# Editing an antibody Fv against a YolD-like family protein

The target, a YolD-like family protein: MIGLPTLSKKHAAQRPTRDEFELEELGNQLFEAREEGAEIFLTVWGMDEQVRGRISNMDPRTRLVHVECDGDTLKVPYLDIMNVESPRD

The starting antibody Fv: VH: EVQLVQSGAEVKKPGSSVKVSCKASGGTKLFIYISWVRQAPGQGLEWMGVIDTDSGDTNYAQKFQGRVTITADESTSTAYMELSSLRSEDTAVYYCARFFVYVPTRPYWGQGTLVTVSS VL: NFMLTQPHSVSESPGKTVTISCTRSSGSIDDDGVQWYQQRPGSAPTTVIYETKYRSSGVPDRFSGSIDSSSNSASLTISGLKTEDEADYYCQSVDDSLSALVFGGGTKLTVL

Folding the sequences together gives this model.
């Protein structure tokens, strides 16, 4: 099972459906961000605020993306990442 | 979509080596496991080994340990499987199979490469 | 280090339903997704079901996959059998400790 929802959203914790193309493209976006050492904003299913930081590791065994946020490491399930954005300017 | 294209059929003598290529197109280039699986005539599918194309790490089935080498060239999106010290029982169709390990997506198979080992 | 056991062959008439089982010898069938592959003579395998229950694009909805935790098995069910469904079917799971694929022995489906 990929990621457990731990959310208290108003409705049931049903993640939006994405096709295989979209999930593979997410991989390309994360790869580019990791290789560039870029700061990114992640929209994460079930979180009210975006995750801001840099990708430090991507672990295929756990299917977690490790994001460094001000000296802390946040482990985000790959399937929970809804959008990846670059900071403006 | 994801597509795996393998090198052409080969006829080899016992004791020689064969190197089969598998070029991937489409999909993400990271987070991919490429497994090699063979099928002898009339037989089932037999896993030979895998490479994590991001790390370069490999793992081989015990039966092939010491005879198989799996590599990948990220710049060409191509994986290779080399099998040495060939015997007649190595006659089989060799397949590459691609897995995206982060999410439930379908594995994709190459078209297969027939390797015939005969004197 | 586990095995996946499939019946050697199954047969059924067109229009009927067949179920092909895939029993895992140790560890839980639930822990790792099960793929189902269809292979026609002379062709490469194609994925019909992945991660236990998801159909590949283009696979008819009469193909379905399921798990029975109590028997530690996965099943491929094909309803409304057609002669074109005649093929070999393989289940496959992953031994995570070895990053290794484990295949069942294959099941020959005959549509009479």
């Amino acid at each position: 099972m990929i990621g457990l929802p731990t959310l208290s959203k108003k409705h049931a914790a049903q993640r939006p459906t994405r096709d295989e193309f979209e999930l593979e493209e997410l991989g390309n976006q994360l790869f580019e961000a990791r290789e560039e050492g870029a700061e990114i904003f992640l929209t994460v299913w079930g979180m009210d605020e975006q995750v801001r930081g840099r990708i430090s590791n991507m672990d295929p065994r756990t299917r977690l993306v490790h994001v460094e946020c001000d000296g802390d490491t946040l482990k985000v399930p790959y399937l929970d990442i809804m959008n990846v954005e670059s900071p403006r300017d | 979509e994801v597509q795996l294209v393998q090198s052409g059929a080969e006829v080899k003598k016992p004791g020689s080596s064969v190197k089969v290529s598998c070029k991937a197109s489409g999909g993400t280039k990271l987070f991919i496991y490429i497994s090699w699986v063979r099928q002898a005539p009339g037989q089932g599918l037999e896993w030979m080994g895998v490479i994590d194309t991001d790390s370069g790490d490999t793992n081989y089935a015990q039966k092939f340990q010491g005879r198989v080498t799996i590599t990948a060239d990220e710049s060409t999106s191509t994986a290779y499987m080399e099998l040495s010290s060939l015997r007649s029982e190595d006659t089989a169709v060799y397949y590459c199979a691609r897995f995206f390990v982060y999410v439930p997506t379908r594995p994709y198979w190459g078209q297969g490469t027939l390797v015939t080992v005969s004197s | 280090n586990f095995m996946l056991t499939q019946p050697h062959s199954v047969s059924e008439s067109p229009g009927k339903t067949v179920t092909i089982s895939c029993t895992r010898s140790s560890g839980s069938i639930d822990d790792d997704g099960v793929q189902w592959y269809q292979q026609r003579p002379g062709s490469a395998p194609t994925t019909v079901i992945y991660e236990t229950k998801y159909r590949s694009s283009g696979v008819p909805d009469r193909f379905s996959g399921s798990i029975d935790s109590s028997s530690n098995s996965a099943s491929l069910t094909i309803s409304g059998l057609k002669t074109e469904d005649e093929a070999d079917y393989y289940c496959q799971s992953v031994d995570d400790s070895l990053s290794a694929l484990v295949f069942g022995g294959g099941t020959k489906l005959t549509v009479l």

The site combines helical target residues (E20, L23, E24, G27, N28, F31, R34, Y78 and L79) with a stretch of strand and loop from M58 to R63. It offers nonpolar surface alongside acidic and basic side chains. The antibody meets it mainly through VH CDR-H3, with support from CDR-H1, CDR-H2 and VL CDR-L2.

Antibody residues are marked VH or VL and numbered sequentially along each chain; unmarked residues belong to the target. Each design is compared with the template, the best design so far, which is initially the starting Fv. All structures and outcomes are computed: a score of the predicted interface settles each comparison, and nothing is measured.

## 1. What happens with P to G at VH position 104?

Predicted affinity falls sharply. In the template, this CDR-H3 proline rests against L79, whereas the glycine design cannot be placed reliably on the target. Glycine removes the nonpolar ring and frees the backbone, so the loop may lose both contact surface and shape.

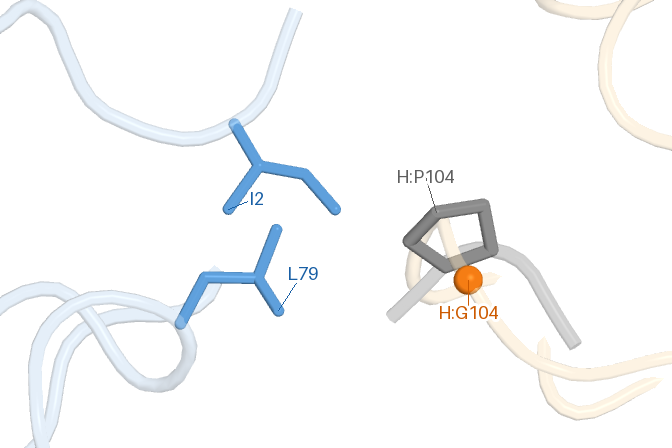
P to G at VH 104, overlaid on the template's pose near I2 and L79, with the old side chain gray, the new one orange and target residues blue. Each close-up shows one of several predicted models, with close polar atoms joined by dashes; some don't hold up in repeat predictions, and the text doesn't count them.

## 2. How does V to M at VH position 103 fare?

It is inferior by the score. The valine, also in CDR-H3, sits against L23, Y78 and L79. Methionine keeps the nonpolar character but is longer, and may be hard to fit among them. No dependable pose emerges to confirm this.

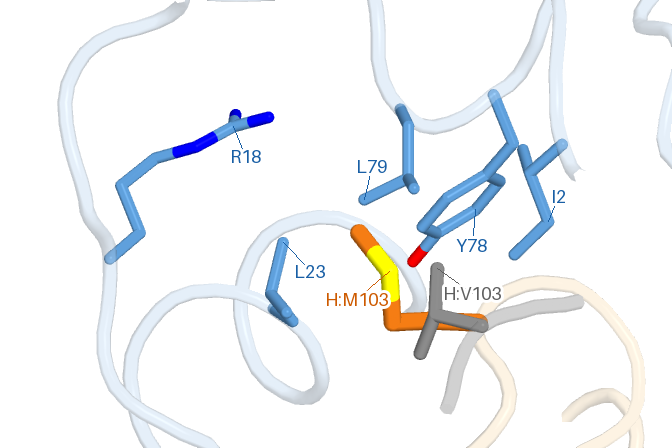
V to M at VH 103, overlaid on the template's pose near L23, Y78 and L79.

## 3. What does T to K at VH position 28 do?

The edit is expected to hurt badly. This CDR-H1 threonine lies against E24, makes a backbone hydrogen bond to it and also hydrogen-bonds to N28. A lysine near a glutamate might seem attractive, but the complex becomes uncertain. The short polar side chain probably supplies a close fit that a long, flexible one cannot.

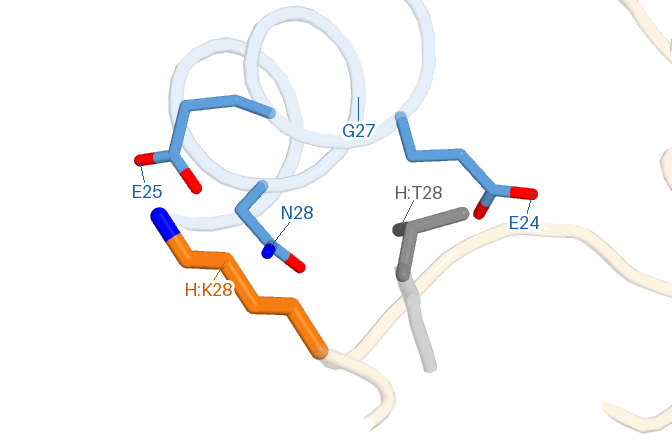
T to K at VH 28, overlaid on the template's pose near E24, G27 and N28.

## 4. What about P to Q at VH position 104?

Predicted affinity falls, though less than with glycine. The template's contact with L79 gives way to an unsettled pose. Glutamine has a sizeable side chain yet still cannot stand in for proline, which suggests that the ring's rigidity or nonpolar shape matters.

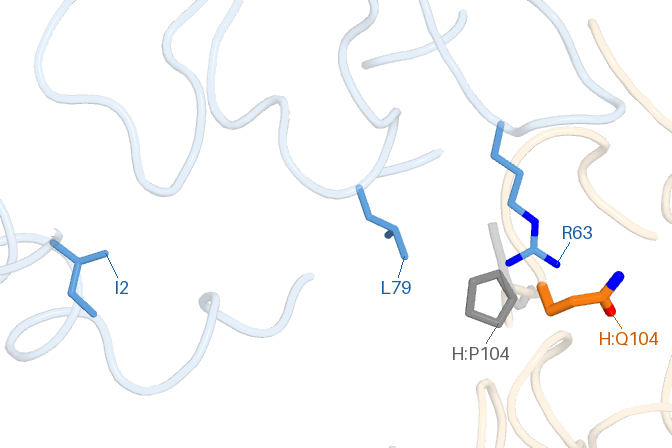
P to Q at VH 104, with target I2, R63 and L79.

## 5. How does Y to K at VH position 102 compare?

It is far inferior by the score. This CDR-H3 tyrosine hydrogen-bonds to the backbone of M58 and touches M58, D59, P60, R63 and Y78. The lysine design has no trustworthy placement. Losing the broad ring and its hydroxyl is a likely cause, and a positive charge near R63 could add to the cost.

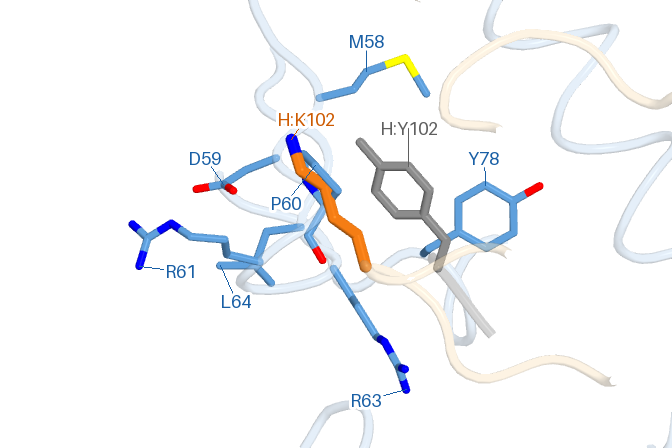
Y to K at VH 102, overlaid on the template's pose near M58, P60, R63 and Y78.

## 6. What follows from T to R at VH position 105?

Predicted affinity falls steeply. The CDR-H3 threonine lies against E20. Arginine could in principle pair with that acid, but the prediction offers no firm pose to support such a pairing. Its length may be unwelcome so close to the helix.

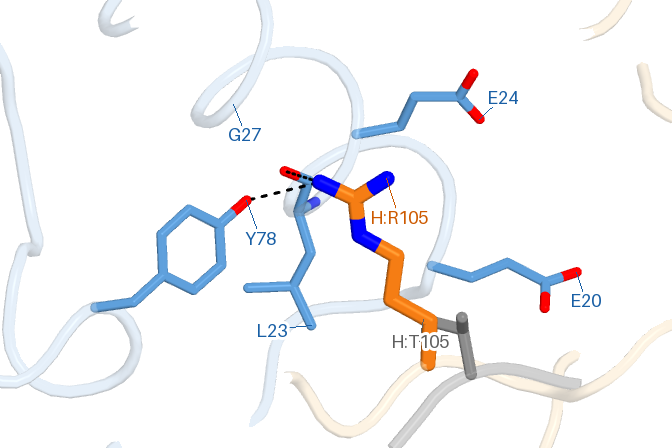
T to R at VH 105, with target E20, L23 and E24.

## 7. What does V to Y at VH position 103 bring?

This edit is expected to hurt. Valine's place against L23, Y78 and L79 must now hold an aromatic ring, and the binding arrangement becomes doubtful. Taken with methionine, the result suggests limited room.

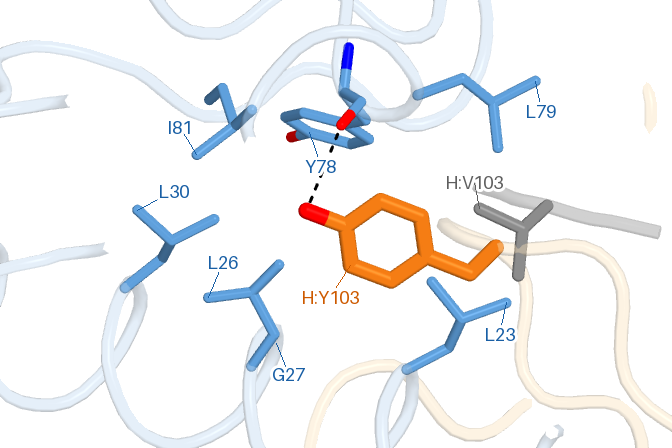
V to Y at VH 103, with target L23, Y78 and L79.

## 8. How does T to N at VH position 105 turn out?

The design is much inferior by the score, and threonine's contact with E20 is replaced by no reliable pose. Asparagine is neutral and fairly small, so charge and length cannot explain both losses here. Threonine's branched shape or methyl group may be what fits.

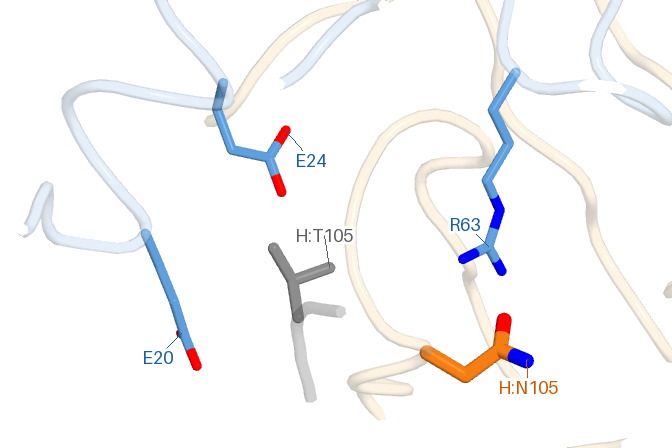
T to N at VH 105, overlaid on the template's pose near E20, E24 and R63.

## 9. And Y to Q at VH position 102?

Predicted affinity falls a long way. Glutamine can form hydrogen bonds, but it has no flat ring to lay against M58, P60 and Y78, and its placement is unresolved. Since neutral and charged replacements both lose, the missing tyrosine is the likelier explanation.

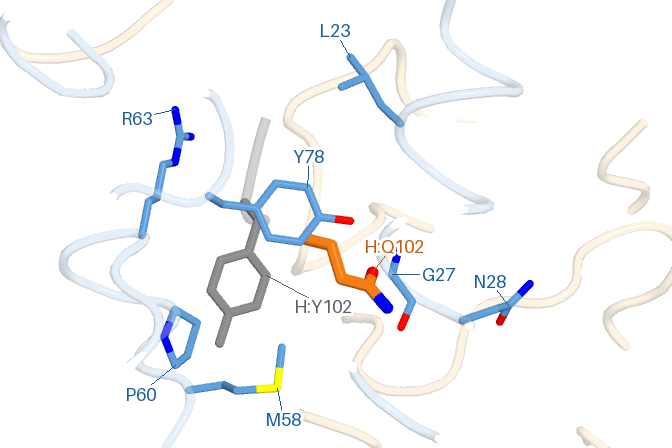
Y to Q at VH 102, overlaid on the template's pose near M58, P60, R63 and Y78.

## 10. What comes of D to Q at VH position 54?

It is expected to hurt greatly, and the starting Fv remains the template. This CDR-H2 aspartate forms a salt bridge with R34. Glutamine is longer and uncharged, and yields no convincing pose, so the charge pair may help hold the starting design in place.

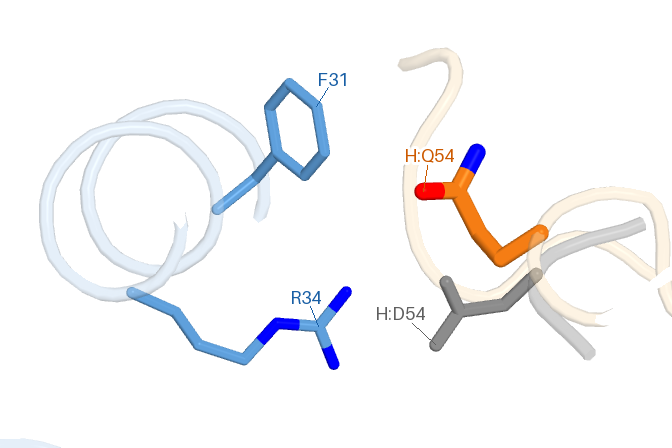
D to Q at VH 54, overlaid on the template's pose near target F31 and R34.

## 11. How does V to A at VH position 103 fare?

Predicted affinity rises sharply, and this design becomes the template. Valine touches L23, Y78 and L79; alanine keeps the first two and gives up L79. With methionine and tyrosine both inferior, a reasonable inference is that even valine crowds this spot. A lone methyl group may let the loop settle more comfortably, which could outweigh the lost contact.

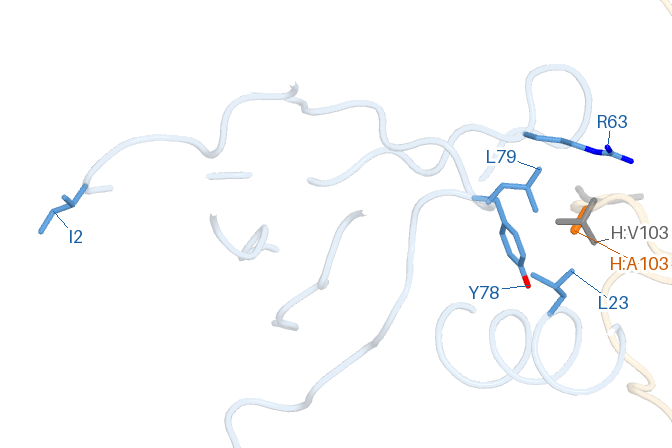
V to A at VH 103, with target L23, Y78 and L79.

## 12. What does L to V at VH position 30 do?

The result is far superior by the score, so the edit joins VH A103 in the template. Both leucine and valine at this CDR-H1 position lie against target N28 and F31. Elsewhere, VH Y102 regains the contact with R63 seen in the starting Fv. The shorter side chain may allow better seating overall, although the local contacts alone do not explain the gain.

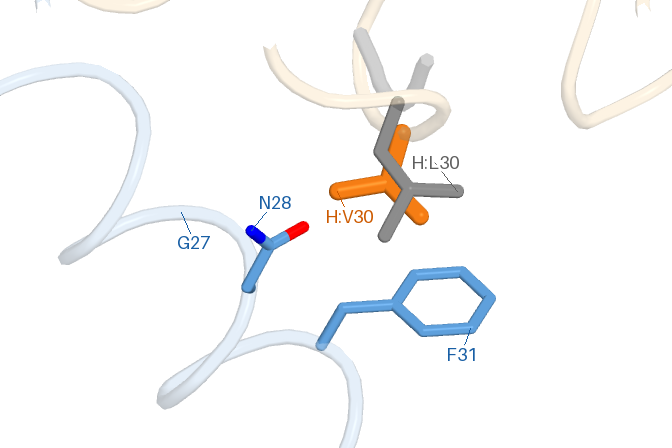
L to V at VH 30, with target G27, N28 and F31.

## 13. What happens with R to Y at VH position 106?

Predicted affinity falls heavily. The CDR-H3 arginine makes a backbone hydrogen bond to E20, while tyrosine only grazes that residue. VH F100 picks up L23 and VL S97 reaches R61, but VL L98 loses R61. A side-chain edit can thus disturb a backbone bond, perhaps by reshaping the loop or removing positive charge beside the acid.

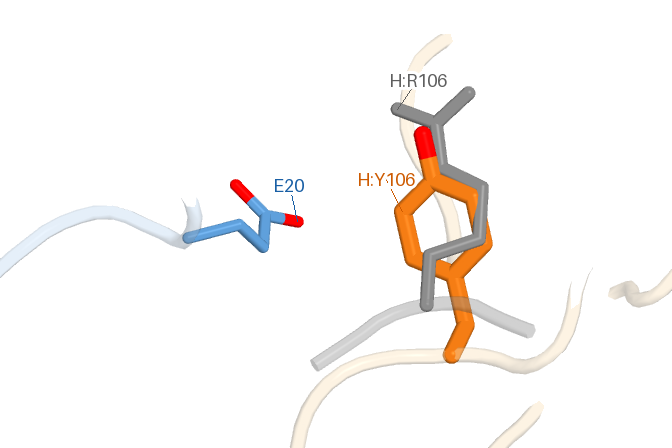
R to Y at VH 106, with target E20.

## 14. What about E to D at VL position 51?

Predicted affinity is about level, and the template stays. The CDR-L2 glutamate forms a salt bridge with R63, whereas the shorter aspartate makes no lasting contact. That bridge appears dispensable, at least while the negative charge remains.

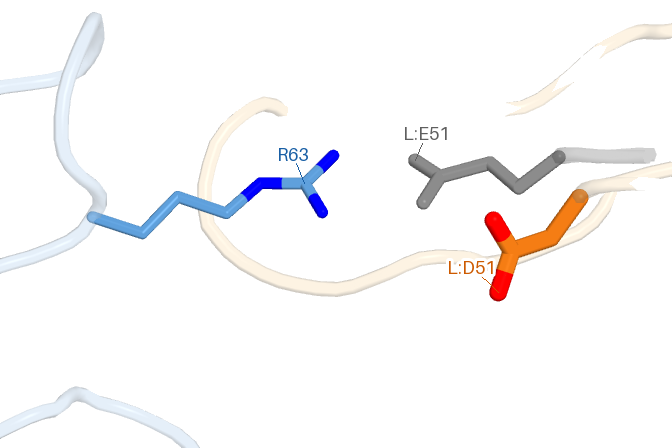
E to D at VL 51, with target R63.

## 15. How does A to E at VH position 103 compare?

It is far inferior by the score. Alanine nestles against L23 and Y78, but glutamate merely brushes L23 and L79, and the antibody shifts. VH V30 loses N28, VH F31 loses G27 and VH P104 loses L79. Putting a larger, charged group into a tight nonpolar spot probably displaces both CDR-H3 and CDR-H1.

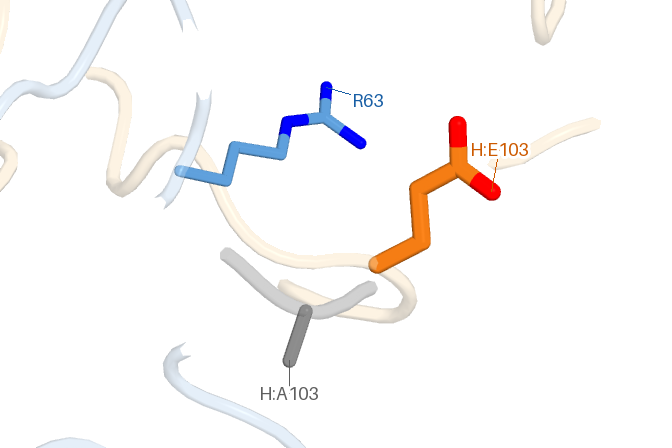
A to E at VH 103, with the template overlaid on the new pose and target R63 shown.

## 16. What follows from S to Q at VL position 97?

The edit is expected neither to help nor to hurt, and is not kept. Neither side chain at this CDR-L3 position holds a consistent target contact. Neighbouring VL L98 loses its contact with R61, apparently at little cost.

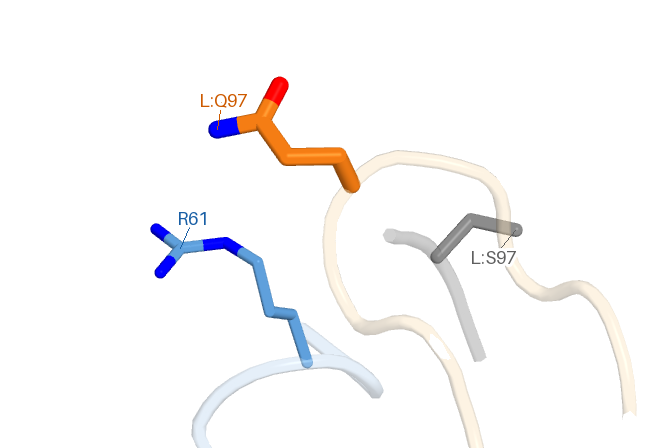
S to Q at VL 97, with target R61.

## 17. What does K to H at VH position 29 bring?

The score hardly moves, so the template is retained. This CDR-H1 lysine only skims N28, and histidine has no persistent partner. The position seems to contribute little, despite lying between two sensitive ones.

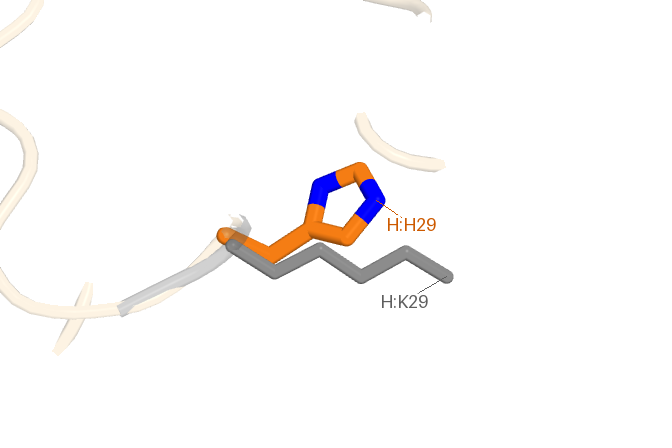
K to H at VH 29, with no target residue near enough to show.

## Which design is best overall?

Design 12 is far superior to the start by the score and has a confidently predicted interface. It carries V to A at VH position 103 and L to V at VH position 30.

Its sequence: VH: EVQLVQSGAEVKKPGSSVKVSCKASGGTKVFIYISWVRQAPGQGLEWMGVIDTDSGDTNYAQKFQGRVTITADESTSTAYMELSSLRSEDTAVYYCARFFVYAPTRPYWGQGTLVTVSS VL: NFMLTQPHSVSESPGKTVTISCTRSSGSIDDDGVQWYQQRPGSAPTTVIYETKYRSSGVPDRFSGSIDSSSNSASLTISGLKTEDEADYYCQSVDDSLSALVFGGGTKLTVL

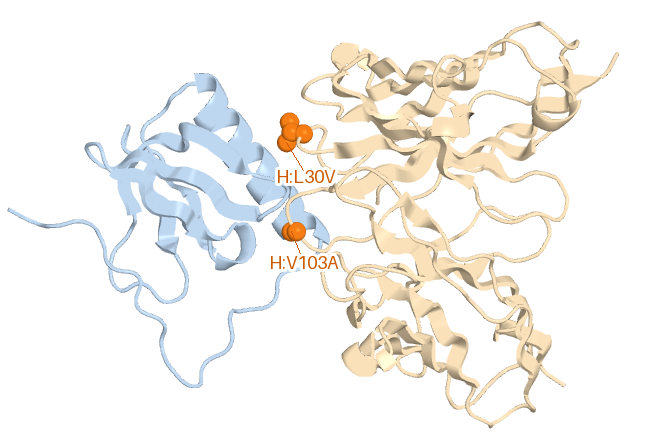
The final complex, with the target pale blue, the antibody pale orange and the edited side chains, VH V30 and VH A103, as orange spheres.

## What does this target want from a binder?

The predictions favor an interface built around CDR-H3. They prefer tyrosine at VH 102, spanning the M58 to R63 stretch and Y78, and a small alanine at VH 103 against L23 and Y78. Proline suits VH 104 beside L79, while threonine at VH 105 and arginine at VH 106 suit the surface around E20. VH R98, F100, V101 and Y108 also make contacts, but their importance is untested.

In CDR-H1, the predictions favor compact side chains: threonine at VH 28 for E24 and N28, and valine at VH 30 for target N28 and F31. Aspartate at VH 54 is preferred to glutamine in the starting Fv, although its salt bridge is absent from the final interface. VH 29, VL 51 and VL 97 each tolerate the replacement tried.

The predictions argue against adding bulk or negative charge at VH 103, removing the rings at VH 102 and 104, and replacing the contacting threonines with long basic residues simply because target acids lie nearby. Both predicted gains come from trimming a nonpolar side chain that already touches the target.